The target was a CopC domain-containing protein.

Target sequence: MDLRPRTLIATLVIALAAAGTMSAHMAYSKSIPAKDAKLNASPDHLQVWFTQDPEPAVSQISLEGPDGEVSLGKTAVGDEQSLVAEVPATLAPGSYTVKWRSAGDDGHVLRGDFAFSIATAE

Starting minibinder sequence: GYPITFVYDRERNLIFPALSEEAAKDERIRRIHRILKRRAEAARPEIAAKIPPNATKEQIAAIVKEVAERAAGDLGNDYFSIEVEVVDQ

Every structure and every effect on binding described here was predicted by computation, not measured.

The first mutant combined L14Q, A24S, R30E and K37V. In the starting binder, L14 lay against target P56 and A57, A24 touched target H108, and K37 formed a salt bridge with target E55, while R30 had no consistent partner. The variant showed far poorer predicted binding and could not be placed reliably on the target. Losing nonpolar packing and a charge pair together may have been responsible, and the starting design was retained.

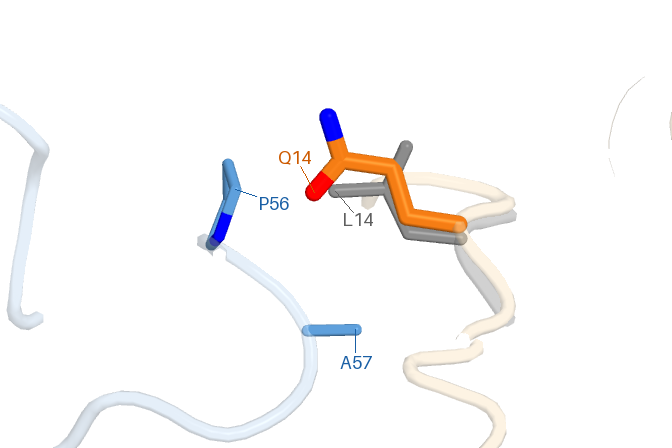
Binder mutation L14Q beside target P56 and A57, with the old side chain in gray, the new one in orange and target residues in blue. Dashes in these pictures mark polar contacts in a single prediction; only those that persist from model to model count as bonds in the text.

L14Y changed only the leucine on the binder's second strand that covered target P56 and A57. After this mutation, the binder was predicted to hold the target much more loosely than the starting design did. No dependable bound arrangement emerged, possibly because the large, rigid tyrosine ring fitted poorly where leucine had sat.

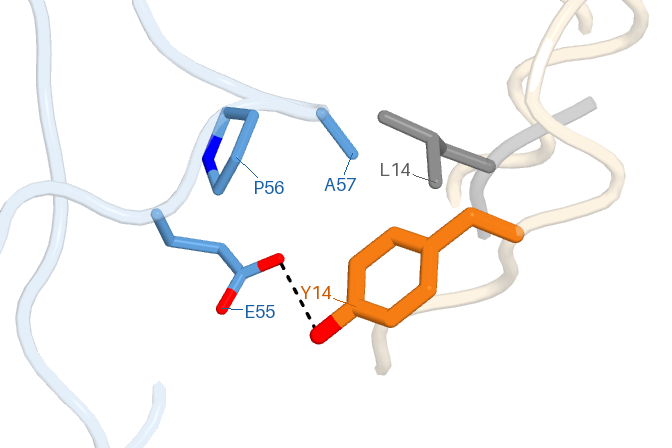
L14Y with target E55, P56 and A57.

R12I and H33N altered a loop arginine that touched target P56 and hydrogen-bonded to its backbone, and a second-helix histidine that rested on target D106 and G107. The pair was computed to reduce affinity sharply. The binder's position became uncertain. An isoleucine side chain cannot donate a hydrogen bond and asparagine offers less surface than histidine, so either could have contributed.

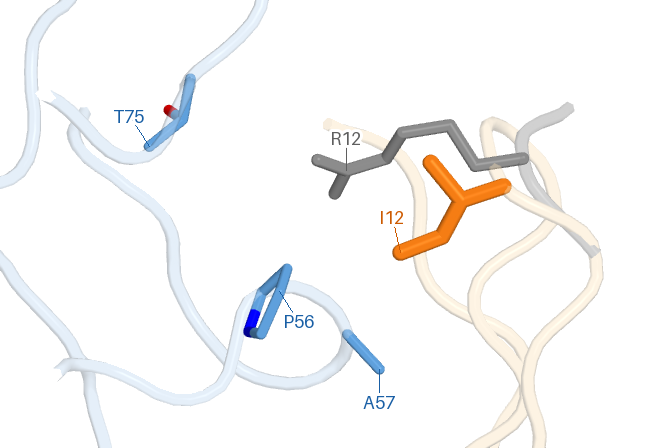
R12I, overlaid on the earlier design's pose, with target P56, A57 and T75.

E21D shortened an acidic side chain in the binder's first helix that leaned against target H108. With this mutation applied, binding was expected to strengthen relative to the starting design. D21 now hydrogen-bonded to target H108, suggesting that the shorter chain held its carboxylate at a better distance from the ring. Elsewhere, binder D9 gained a salt bridge with target K74, binder R12 touched the same lysine, and binder H33 hydrogen-bonded to the backbone of target D106. This mutant became the best design so far.

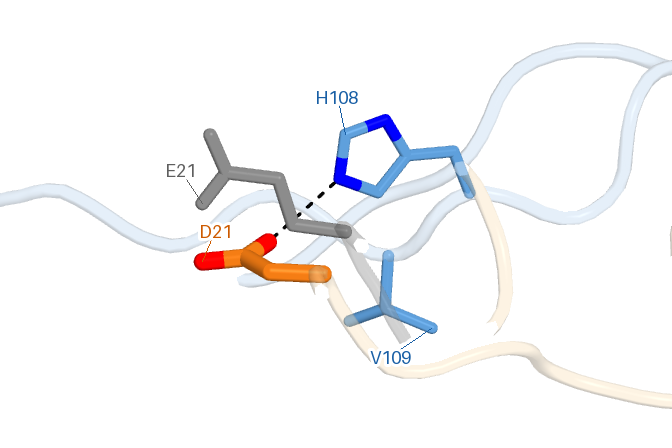
E21D with target H108 and V109.

On that background, L14R placed a positive charge where leucine had contacted target P56. The variant showed poorer predicted binding and was set aside. R14 kept the proline contact and formed a salt bridge with target E55, while binder D9 and F16 reached target A57 and A103, respectively. However, binder D9 lost its salt bridge with target K74, and binder R12, though no longer close to that like charge, lost its hydrogen bond to the target P56 backbone. The losses may have outweighed the gains.

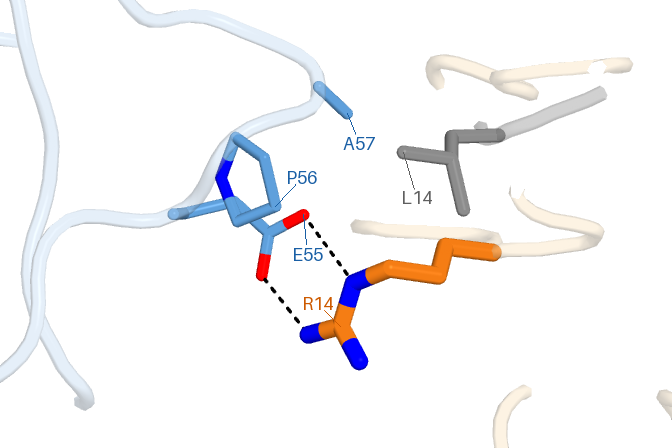
L14R with target E55, P56 and A57.

The next mutant carried G1Q, D21E, H33Q and I51V. Binder G1 and I51 made no lasting contact, whereas D21 hydrogen-bonded to target H108, and H33 sat on target D106 and G107, bonding to the backbone of the former. The mutated binder was predicted to grip far more loosely than the best design so far, and its placement was unresolved. Reversing the favorable E21D mutation probably contributed, although the other changes could not be assessed separately.

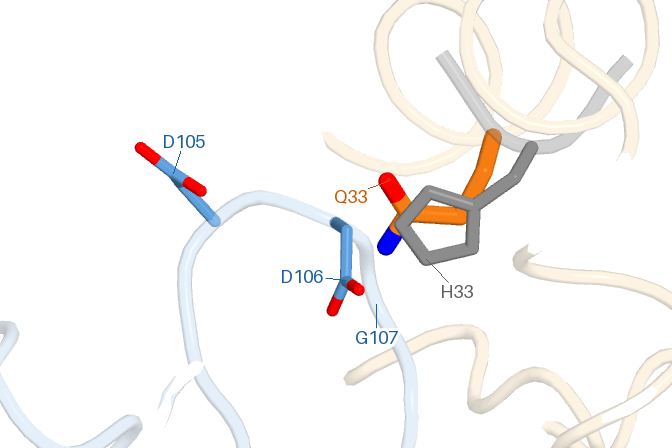
H33Q with target D105, D106 and G107.

E11W and K37N replaced binder residues that formed salt bridges with target K74 and E55, respectively. In the model, this was a strongly affinity-reducing change. No well-defined complex was obtained. Neither tryptophan nor asparagine is charged, so the loss of charge pairing was a plausible cause.

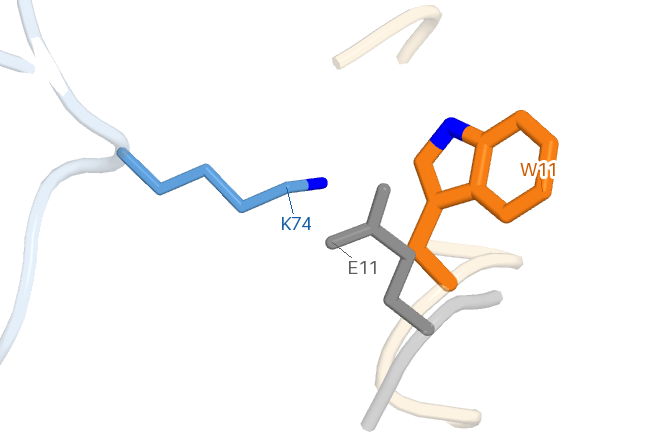
E11W with target K74.

V7F, L14R, H33R and G76M were then made together. Binder V7, on the first strand, touched target V58, L14 touched target P56, H33 engaged target D106 and G107, and G76 had no regular partner. With these mutations, the association was expected to strengthen. F7 spread across target A57, V58 and R101, and R14 again paired with target E55. R33 stayed against target D106 and G107 but hydrogen-bonded to the backbone of target D105, while M76 found no steady contact.

Binder D9 and V87 also met target A57, and binder F16 met target A103, although binder D9 and R12 gave up their contacts with target K74 and R12 lost its hydrogen bond to target P56. Broader packing may explain the gain, but no single mutation could be credited. Since L14R alone had been unfavorable, its companions either offset its cost or changed its effect. All four were carried forward in the new best design so far.

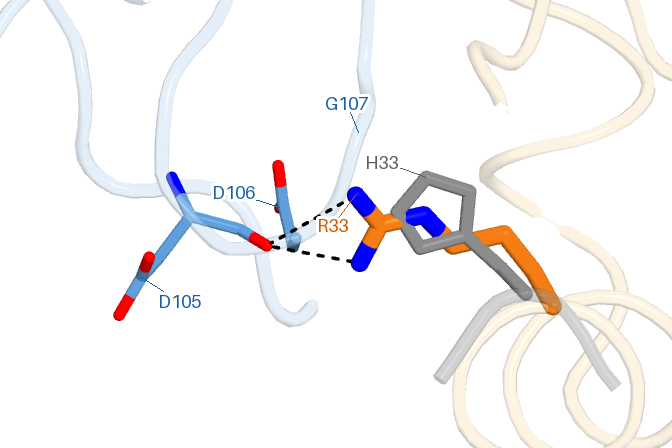
H33R with target D105, D106 and G107.

P17M and D78S changed a second-strand proline that only grazed target G107 and a loop aspartate with no persistent contact. This variant showed much poorer computed binding than the best design so far. Contacts at the mutated sites were unchanged, yet binder D9 parted from target A57, and binder R12 and R14 from target P56. The effect seemed indirect, perhaps a shift in the strands once proline no longer restrained the backbone, though D78S could not be excluded.

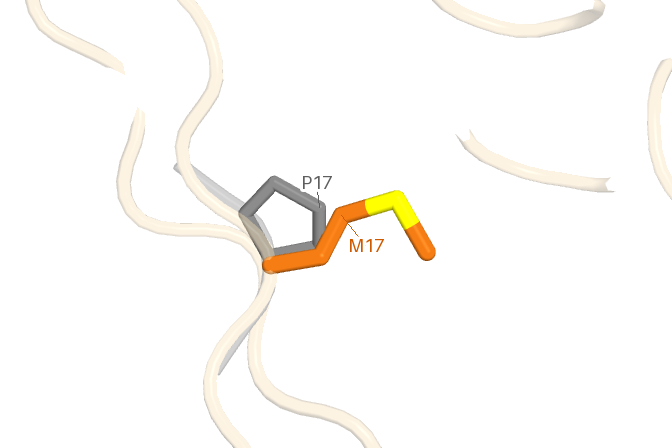
P17M, with no target residue near enough to be drawn.

F16Y added a hydroxyl to the binder ring lying among target E55, V58, A103 and G107, and D21I replaced the hydrogen-bonding partner of target H108. Afterward, the binder was predicted to hold on much less tightly. Y16 kept its packing and hydrogen-bonded to the backbone of target G104 and G107, while I21 merely touched target H108. Binder F7 lost target A57 and R101, and the backbone hydrogen bond between binder L19 and target V109 disappeared. The new hydrogen bonds apparently did not repay the disruption around them.

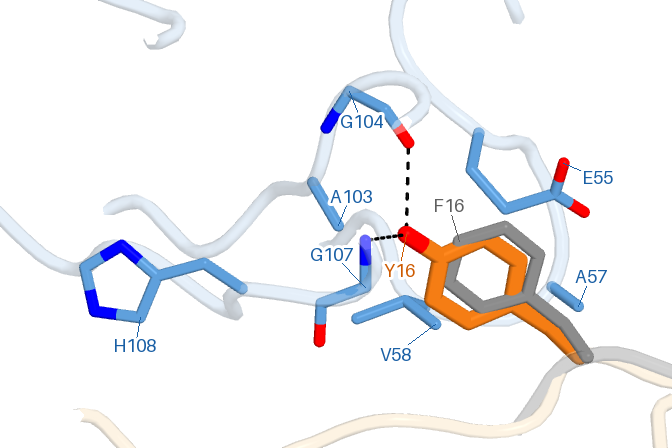
F16Y among target E55, V58, A103, G104 and G107.

R12V and Q89F affected a binder loop residue resting on target P56 and the binder's terminal residue, which only brushed target K74. The combination was modelled as a large loss of affinity. V12 made no sustained contact and F89 remained marginal. Binder R14 gained packing against target E55, but binder D9 left target A57. Valine was probably too short to stand in for arginine, and the new ring offered little in return.

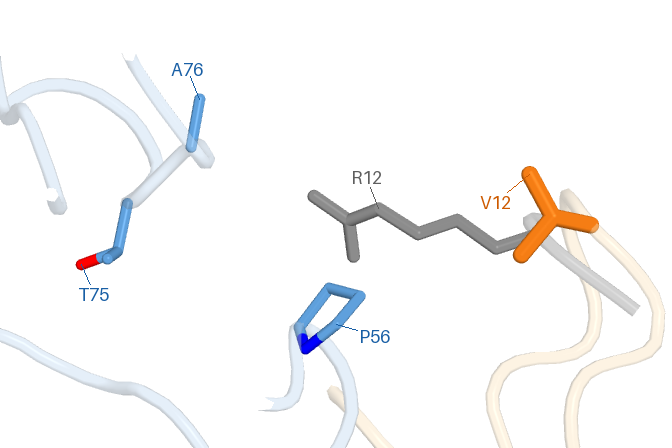
R12V with target P56, T75 and A76.

S20D and S81R put charges on a loop serine that scarcely reached target H108 and a third-strand serine with no stable contact. With both applied, binding was expected to be stronger than in the best design so far. D20 still only skimmed target H108 and R81 acquired no regular partner, so the contacts did not explain the gain. Both mutations were kept, giving a new best design so far.

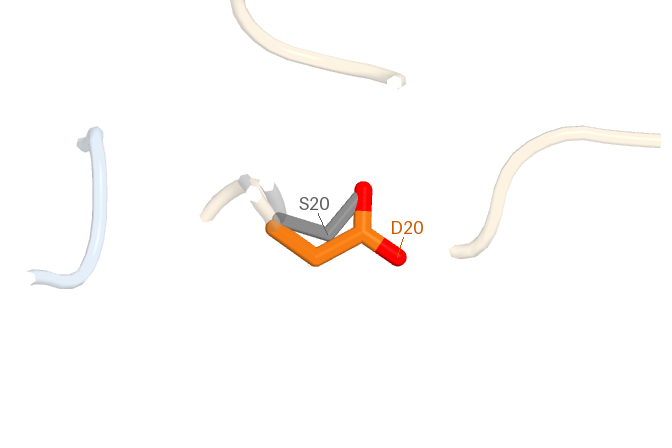
S20D, with no target residue within drawing range.

D9L and E85N removed acidic groups from the binder's first and third strands, where D9 touched target A57 and E85 formed a salt bridge with target R101. The variant showed far weaker predicted binding, with no trustworthy position on the target. Asparagine cannot reproduce the charge pair, which may have mattered, though leucine could also have fitted badly.

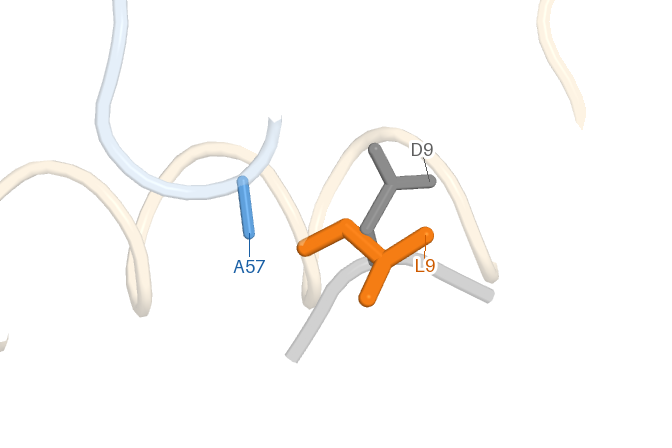
D9L, overlaid on the earlier design's pose, with target A57.

Another mutant combined F7Y, D9Y, D21N and R33N. Binder F7 covered target A57, V58 and R101, and D9 touched target A57, while D21 and R33 hydrogen-bonded to target H108 and the target D105 backbone, respectively. The resulting binder was predicted to attach far more loosely than the best design so far. Its bound geometry was indeterminate. The tyrosines may have crowded target A57, and asparagine at position 33 probably lacked the reach of arginine.

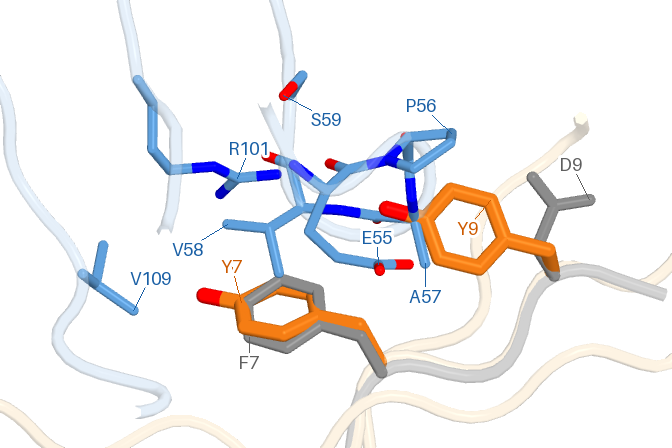
F7Y and D9Y, overlaid on the earlier design's pose, near target P56, A57, V58 and R101.

F16L, L19M, R33Q and Q89M were introduced as a set. Binder F16 lay among target E55, V58, A103 and G107, the L19 backbone paired with target G107 and V109, R33 engaged target D105 to G107, and Q89 hardly met target K74. The set was computed to lower affinity greatly. New contacts could not be assigned with confidence, but losing the aromatic ring or the arginine could have loosened the hold on the target loop around G107.

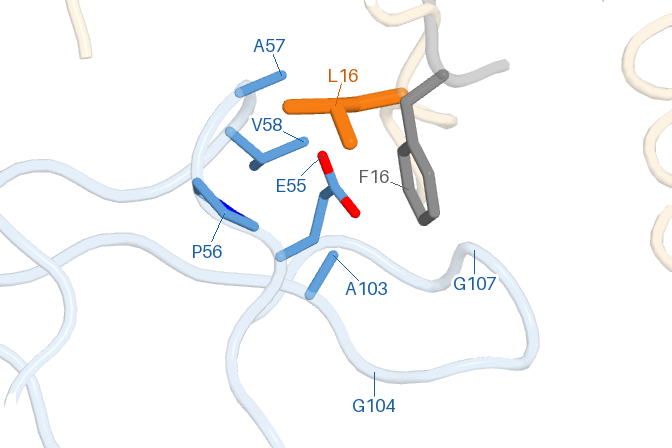
F16L, overlaid on the earlier design's pose, near target E55, V58, A103 and G107.

F7L and F16Q replaced the binder phenylalanines that met at target V58 and extended toward target R101 and A103, respectively. With these mutations, binding was expected to weaken severely. The model gave no clear docking arrangement, consistent with a need for broad nonpolar side chains over this patch.

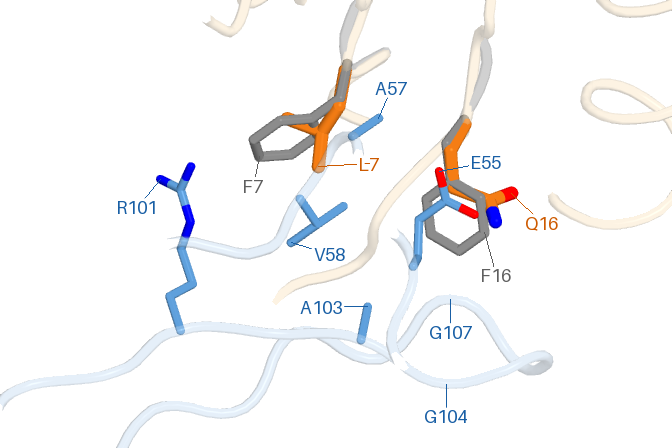
F16Q and F7L near target A57, V58, R101, A103 and G107.

F16Q was also paired with D21Q, changing the ring against target E55, V58, A103 and G107 and the aspartate bonded to target H108. This variant showed far poorer predicted binding than the best design so far and could not be positioned with any certainty. Glutamine was perhaps too polar for the first site and too long for the second.

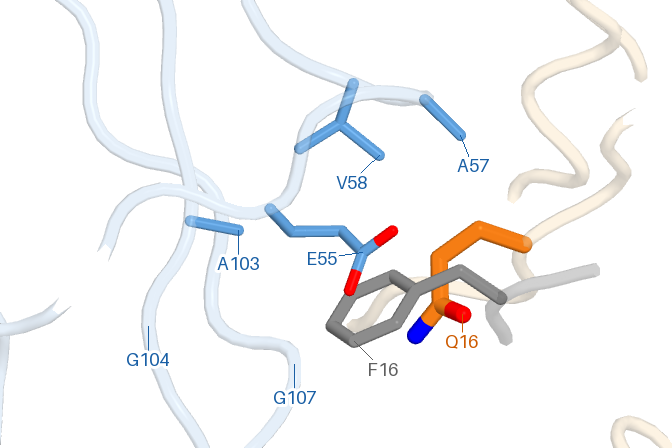
F16Q near target E55, V58, A103 and G107.

The best design overall was the one obtained with S20D and S81R. It carried V7F, L14R, S20D, E21D, H33R, G76M and S81R, had a confidently modelled interface, and was predicted to bind far better than the starting design.

Final sequence: GYPITFFYDRERNRIFPALDDEAAKDERIRRIRRILKRRAEAARPEIAAKIPPNATKEQIAAIVKEVAERAAGDLMNDYFRIEVEVVDQ

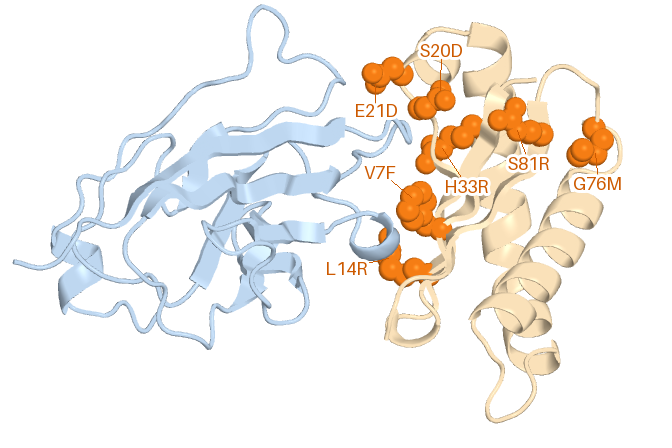
The whole final complex, with the target in pale blue, the binder in pale orange and side chains that differ from the start as orange spheres.

The predictions favored a binder with phenylalanines at positions 7 and 16, covering target V58 and the nearby A57, R101 and A103. Along the target loop from D105 to V109, they favored well-placed hydrogen bonds from a short aspartate at binder position 21, a long arginine at 33 and the backbone of L19, with the small A24 against target H108. Of these choices, only the aspartate had its benefit isolated. Around this center, the preferred design matched charges, pairing binder E11 with target K74, binder E85 with target R101 and binder R14 with target E55, although R14 was accepted only alongside other mutations. Binder R12 rested on target P56, and binder D9 and V87 on target A57.

The predictions disfavored tyrosine at binder position 14, as well as combinations that replaced either phenylalanine, shortened R12 or R33, removed P17, or neutralized the acidic residues at 9, 11, 21 or 85. They also suggested that a new salt bridge or hydrogen bond did not by itself improve a design, and had to be weighed against the contacts lost around it.